# Tuning a nanobody against a YdhR family protein

The target is a YdhR family protein from Mycobacteriales.

Target sequence: MHAQLITYKPAGIDNDRYAAEFIEPFTEYFAGLDTLVTKVWFGSPDTPVHGGFYVWQNKEAMDAFMSSDAAKDIMSREYITELTSQDWPVNVPSSIRSRGLSEANAV

Starting nanobody, numbered sequentially along the chain: QVQLQESGGGLVQAGGSLRLSCAASGSIDRINLAGWYRQAPGKQREFVAISIDGVARYAGSVKGRFTISRDNAKNTVYLQMNSLEPEDTAVYYCNVYANGSPYWGQGTQVTVSA

Here is the predicted structure of the unmutated complex.
Amino acid sequence: MHAQLITYKPAGIDNDRYAAEFIEPFTEYFAGLDTLVTKVWFGSPDTPVHGGFYVWQNKEAMDAFMSSDAAKDIMSREYITELTSQDWPVNVPSSIRSRGLSEANAV
Amino acid sequence: QVQLQESGGGLVQAGGSLRLSCAASGSIDRINLAGWYRQAPGKQREFVAISIDGVARYAGSVKGRFTISRDNAKNTVYLQMNSLEPEDTAVYYCNVYANGSPYWGQGTQVTVSA
């Protein structure tokens, strides 16, 4: 398993259009993405930094996403600014013990 | 450089069906992502469907009733809308990611009468 933190600052788009044009469609995209173990979305309308914490099945799954048409579309959006990505291997036993992962997701 | 034209909207009774088309013209290498959005009068634009990376995703309110598809030979994106309800009444917009850029259509009206 491989973990990823993506952050960005939405700018130049109102909250309703951001929800309709970005949050909702990509929520459905990631919800059906079989190589994604979990994603915690973060940010609220009154916070400047948004993003997600991802756990991928492996680093190859993360790399495939980062080169996908979905990632290219996200990065092409004028209102997605200051995007950063950091990634690390997952400590699976410790993550299960502290309820960051379920045993079903660790298979 | 890319222009989108929606068509296939109109008036239909509840329970009926419509098929929307979005024809892309101009210098197009390929359509990588395609989507449909809608906006009812006095409401915010909302997500309906996307086709990306060879898979389709839908808003919860339209799952099982709507199907997004493509004809790459015609550079055309479709939305098949079945079991239409009055709350589906809106202007429908297509969106594509092509040639490294996002593009939007001008919209087509769908009106569903009770």

Structures and effects alike are computed rather than measured, with each effect drawn from comparing predicted interfaces.

## The binder's loops around target D69 and D73

Problem: What does Y97->F do in the binder's CDR3?

Solution: Predicted affinity stays about the same. The tyrosine rests against target D73, while phenylalanine, lacking the hydroxyl, also touches K72 and S76. Elsewhere, binder K63 loses its salt bridge to target E28. The starting design remains the incumbent.

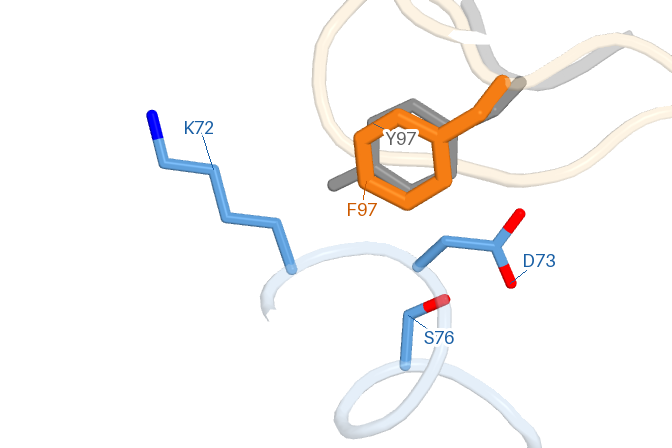
Y97->F, with the old side chain in gray, the new one in orange, and target K72, D73 and S76 in blue. Here and below, any dashes link polar atoms that lie close in one sampled model; the text follows the consensus of the predictions, so the two can differ.

Problem: What about L33->S/Y97->F, which adds a CDR1 mutation?

Solution: Computed binding goes up, making this mutant the incumbent. Where leucine only pressed against target D73, serine hydrogen-bonds to it, and neighboring binder N32 gains a hydrogen bond to target D69. F97 sits as in the previous mutant. Since Y97->F alone changed little, the gain points to serine, probably because a small hydroxyl suits a carboxylate better than a greasy side chain does.

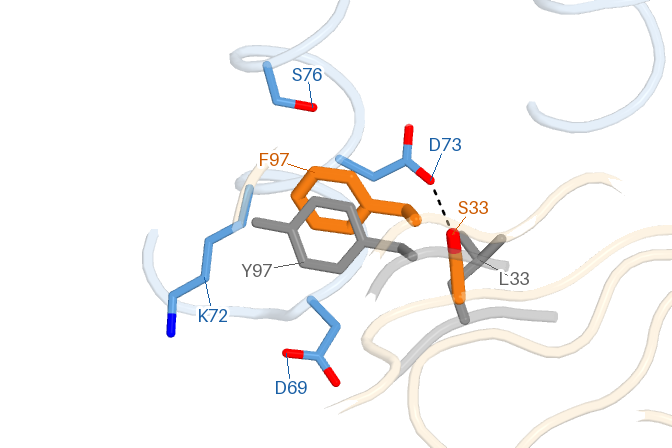
L33->S/Y97->F beside target D69, K72, D73 and S76.

Problem: How does CDR2 respond to I52->L/D53->E?

Solution: The modelled interaction gets far weaker, and the binder can no longer be placed reliably. In the incumbent, I52 nestles among target F26, Y29, D69, A70 and D73, while D53 hydrogen-bonds to target Y29, S68 and the backbone of D69 and A70. Both mutations preserve chemistry, so shape or reach probably matters at one or both positions.

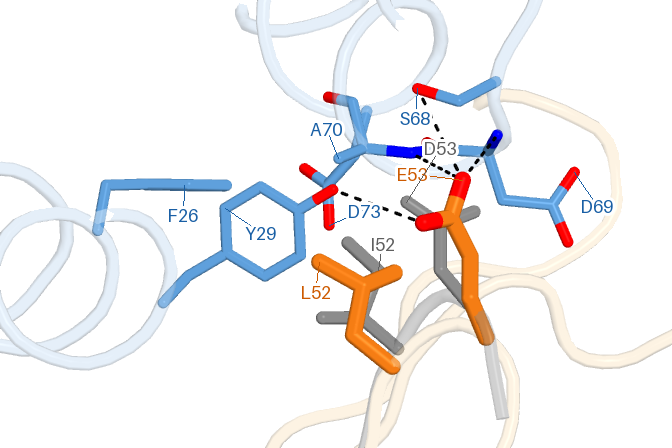
I52->L/D53->E among target F26, Y29, S68, D69, A70 and D73.

Problem: What happens with R30->N/V55->W, in CDR1 and CDR2?

Solution: Predicted affinity decreases sharply, leaving no trustworthy pose. The incumbent's R30 forms a salt bridge with target D69, and its V55 lies against target Y29. Asparagine gives up the charge and tryptophan may be too bulky, but this mutant cannot separate those effects.

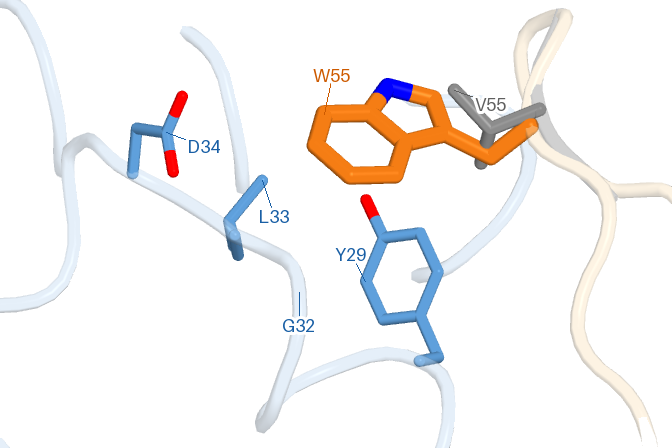
V55->W near target Y29, G32, L33 and D34.

Problem: What is the effect of R30->K/N32->E in CDR1?

Solution: Computed binding holds roughly level, and the incumbent stays. Lysine preserves the salt bridge to target D69. Glutamate still touches D69 but loses the hydrogen bond that asparagine made, suggesting that this bond is dispensable.

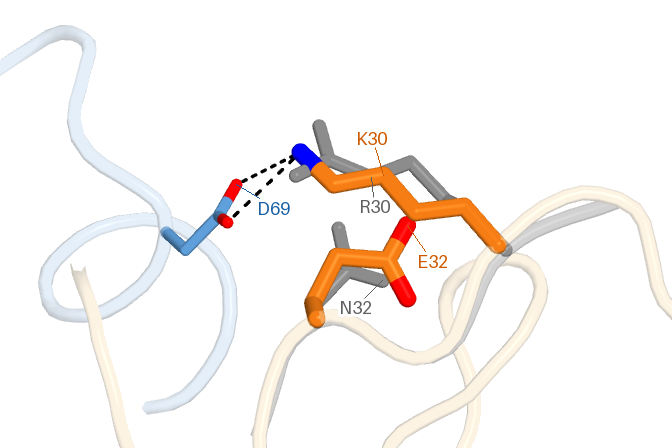
R30->K/N32->E next to target D69.

Problem: How does D53->H/F97->T, spanning CDR2 and CDR3, fare?

Solution: Computed binding goes down steeply, with no dependable complex to inspect. Histidine puts a ring into the aspartate's hydrogen-bond network around target Y29 and S68, while threonine removes the aromatic surface that met target K72, D73 and S76. Either change could be responsible.

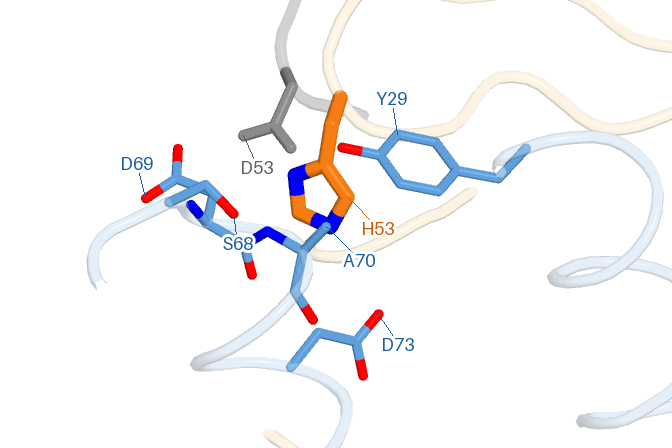
D53->H with target Y29, S68, D69, A70 and D73.

Problem: What does a positive charge in CDR1 do, through S33->R?

Solution: Predicted affinity decreases. Arginine replaces serine's hydrogen bond to target D73 with a salt bridge, but also approaches the positive target R77. Farther off, binder R45 loses its salt bridge to target E21. Repulsion and extra bulk may outweigh the new charge pair, so S33 stays.

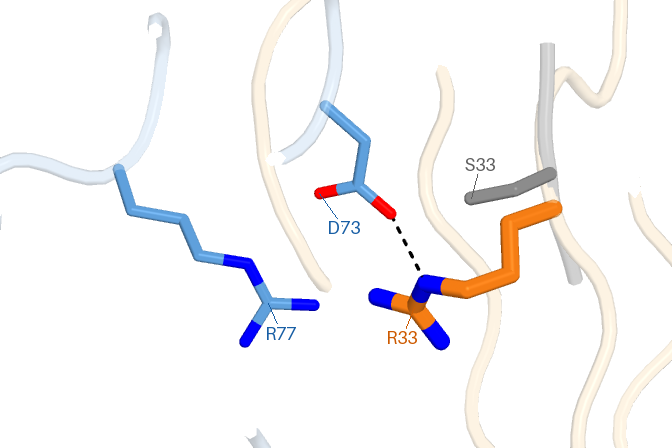
S33->R with target D73 and R77.

Problem: With binder S33 in place, what does the CDR3 reversal F97->Y do?

Solution: The modelled interaction is essentially unchanged. Tyrosine still touches target D73 and trades K72 and S76 for contact and a hydrogen bond with R77, while binder N32 loses its hydrogen bond to target D69. This supports serine as the source of the earlier gain. The incumbent keeps F97.

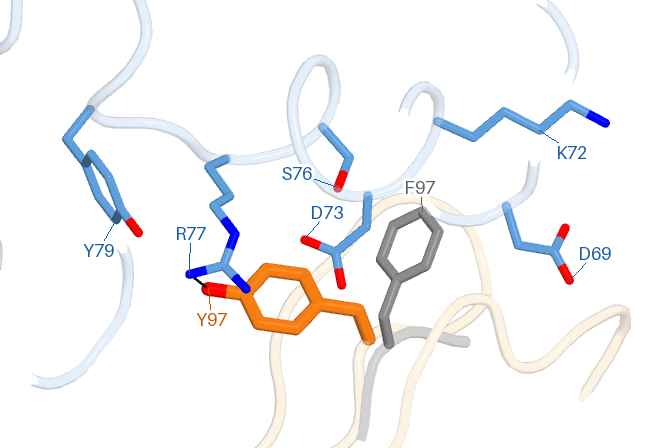
F97->Y among target D69, K72, D73, S76, R77 and Y79.

## Across the target helices bearing Y29 and D73

Problem: What follows from R30->K/R57->D, in CDR1 and CDR2?

Solution: Predicted affinity decreases greatly, and the pose becomes uncertain. The incumbent's R57 lies along target E28, Y29 and G32, hydrogen-bonding to the backbone of E28 and G32. Aspartate is shorter and would bring negative charge toward E28. It is the likelier cause, since K30 previously kept the salt bridge to target D69, though it is not isolated here.

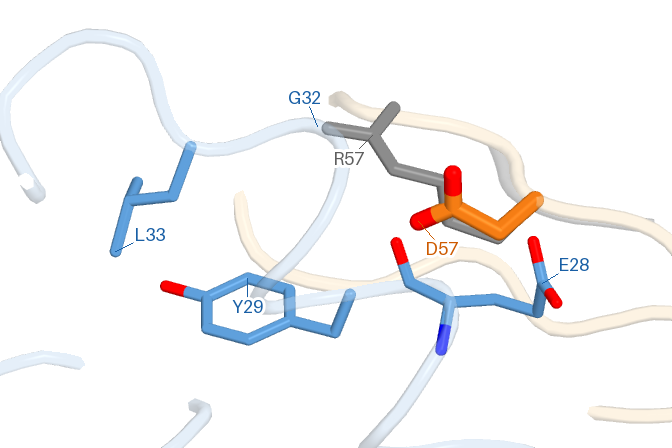
R57->D beside target E28, Y29, G32 and L33.

Problem: How do rings in CDR2 and CDR3 behave, with D53->F/G100->H?

Solution: The modelled interaction gets much weaker, and no convincing arrangement emerges. Phenylalanine cannot make the aspartate's side-chain hydrogen bonds. Binder G100 only grazed target S76, but replacing a glycine can also alter a loop's shape, so both mutations remain suspects.

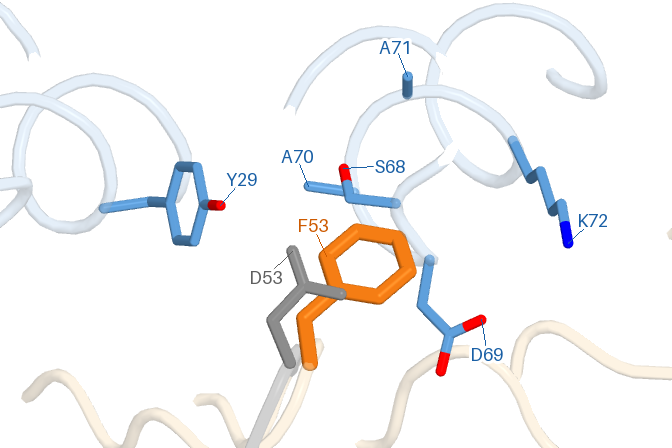
D53->F laid onto the earlier design's pose, with target Y29, S68, D69, A70, A71 and K72.

Problem: What if positive charge moves from CDR1 to CDR3, with R30->V/F97->K?

Solution: Predicted affinity barely moves, and the incumbent stands. Valine gives up the salt bridge to target D69, and binder N32 also loses touch with that residue. Lysine replaces the ring's packing with a salt bridge to target D73 and hydrogen bonds to its backbone and to S76. The gains and losses may cancel.

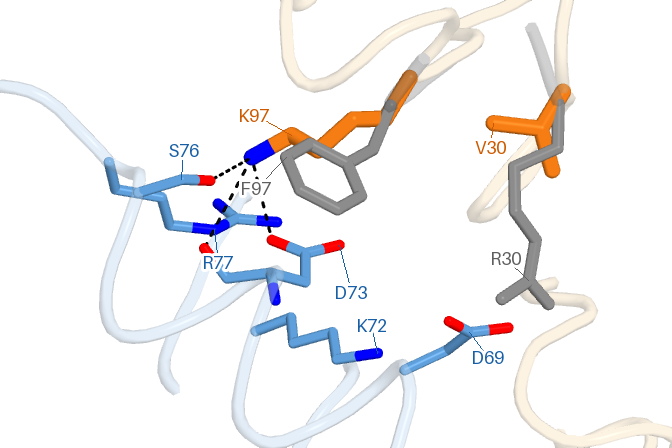
R30->V/F97->K near target D69, K72, D73, S76 and R77.

Problem: What comes of V55->I/S101->K, in CDR2 and CDR3?

Solution: The modelled interaction gets stronger, and both mutations enter the incumbent. Isoleucine keeps valine's contact with target Y29 and extends to target L33. Nearby, binder R57 gains a salt bridge to target E28 and touches A31, although it and binder I52 shed some other packing. Position 101 has no lasting target contact before or after. Better hydrophobic fit at 55 is a plausible explanation, but an indirect contribution from lysine remains possible.

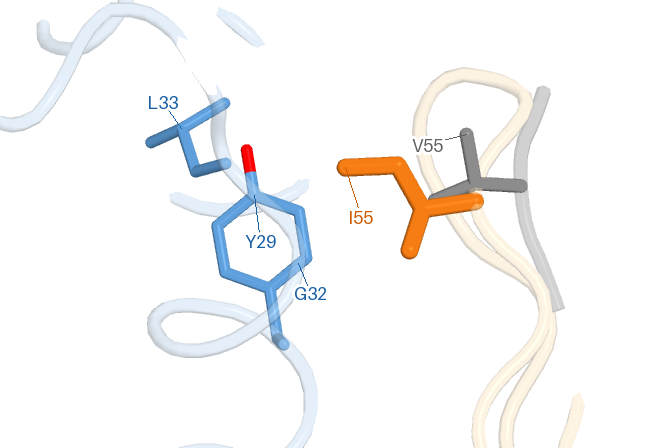
V55->I alongside target Y29, G32 and L33.

Problem: What does R57->N do in CDR2?

Solution: Computed binding goes down a long way. Asparagine still touches target E28, but loses arginine's salt bridge and backbone hydrogen bond there, along with its contacts to A31 and G32. Binder D53 also loses its bond to target S68, and binder I55 leaves target Y29. Arginine's length and charge appear to help seat the whole loop, and it is retained.

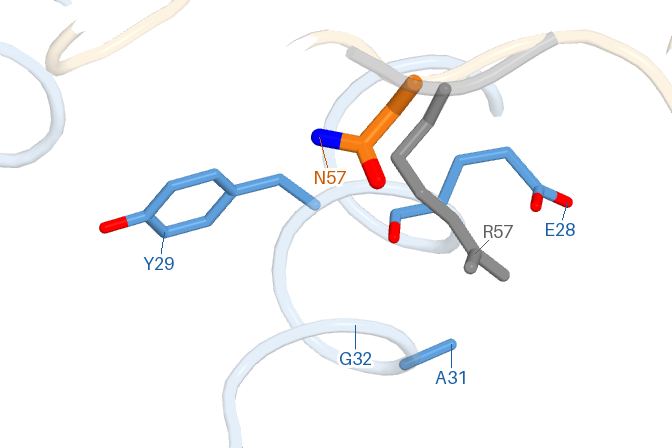
R57->N near target E28, Y29, A31 and G32.

## Target S68 through R77

Problem: How does R30->S/F97->W, in CDR1 and CDR3, compare with the incumbent?

Solution: The modelled interaction gets weaker, so neither mutation is kept. Serine forfeits the salt bridge to target D69, while tryptophan stays on D73 and S76 and swaps K72 for R77. Binder R57 also loses its salt bridge to target E28. The larger ring may not make up for the lost charge pairs, though neither mutation can be blamed alone.

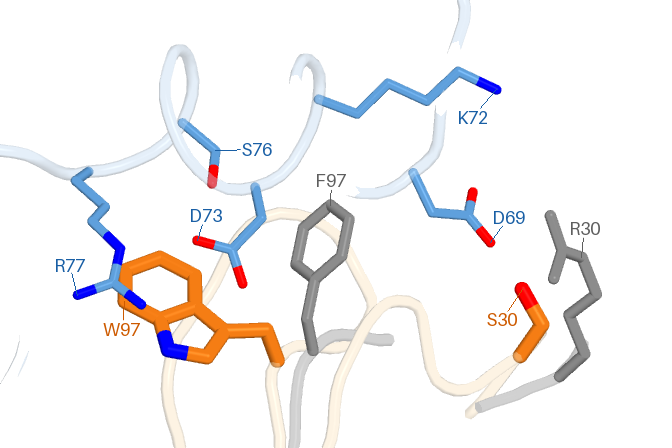
R30->S/F97->W with target D69, K72, D73, S76 and R77.

Problem: What is the effect of P102->N in CDR3?

Solution: Predicted affinity increases, and the mutant becomes the incumbent. Proline only brushed target S76, whereas asparagine hydrogen-bonds to target D73, S76 and R77 and rests against R77. An amide can both donate and accept hydrogen bonds, which probably suits this mix of acidic, neutral and basic partners.

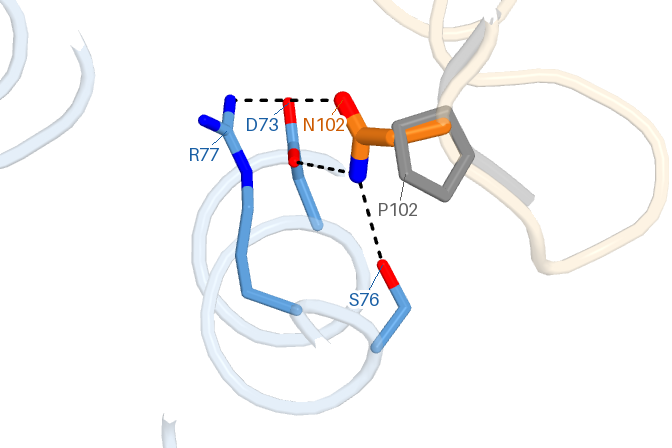
P102->N beside target D73, S76 and R77.

Problem: What happens with D53->L alone in CDR2?

Solution: Computed binding goes down drastically, and the binder has no reliable placement. Leucine is branched much like aspartate, but its side chain cannot hydrogen-bond to target Y29, S68 or the backbone of D69 and A70. That network seems worth far more than relief from the like charge of nearby D69.

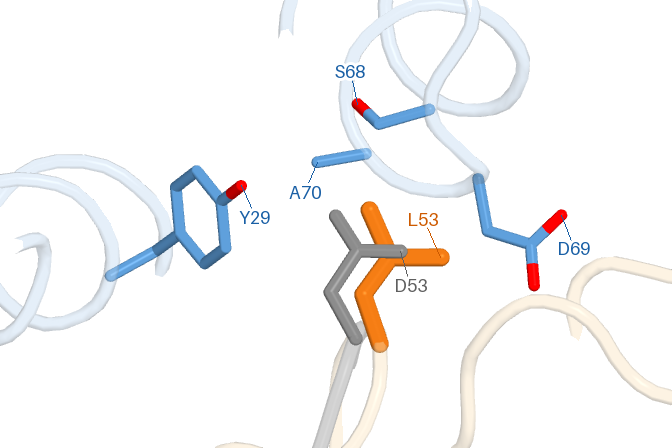
D53->L laid onto the earlier design's pose, with target Y29, S68, D69 and A70.

Problem: How does CDR3 respond to F97->E?

Solution: The modelled interaction gets far weaker, with no credible pose. Phenylalanine lay against target K72, D73 and S76, so glutamate would bring a negative charge beside D73. Repulsion is a reasonable inference, since lysine, which also lacks a ring, was tolerated here alongside R30->V.

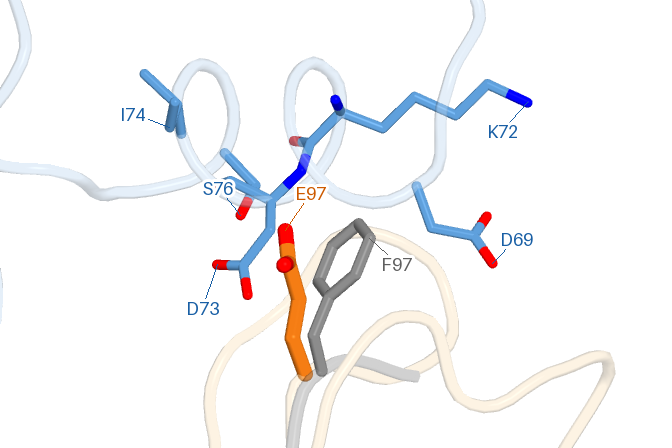
F97->E laid onto the earlier design's pose, with target D69, K72, D73, I74 and S76.

## What the target wants from a binder

The best design overall carries L33->S/V55->I/Y97->F/S101->K/P102->N. Its predicted affinity is far higher than the starting nanobody's, and its interface is modelled with confidence.

Final sequence: QVQLQESGGGLVQAGGSLRLSCAASGSIDRINSAGWYRQAPGKQREFVAISIDGIARYAGSVKGRFTISRDNAKNTVYLQMNSLEPEDTAVYYCNVFANGKNYWGQGTQVTVSA

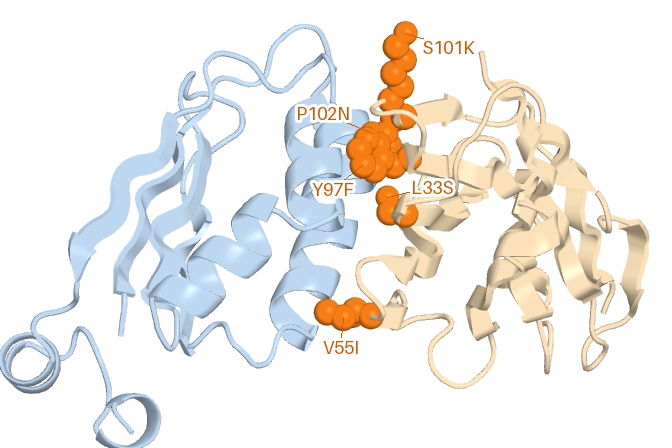
The whole final complex, with the target in pale blue, the binder in pale orange, and side chains that differ from the start as orange spheres.

The predictions favor a CDR2 anchored by aspartate at 53, bonding to target Y29 and the S68 to A70 stretch, and arginine at 57, paired with target E28. Every mutant that replaces either fares far worse. Around them, they favor branched hydrophobic side chains, with isoleucine at binder 52 and 55, although those positions were changed only in paired mutations.

Facing target D73, S76 and R77, compact hydrogen-bonding residues do best: serine at binder 33 and asparagine at 102. Binder 97 accepts phenylalanine or tyrosine, and lysine in one combination. Arginine or lysine at binder 30 pairs with target D69, though one mutant holds level without that bridge. The binder's framework residues Y37, Q44, R45, F47 and W104 meet the target between D16 and E28, but their preferences are untested.

For predicted affinity, avoid an acid at binder 97, arginine at 33, a short side chain at 57, and anything that disturbs the hydrogen bonds of D53.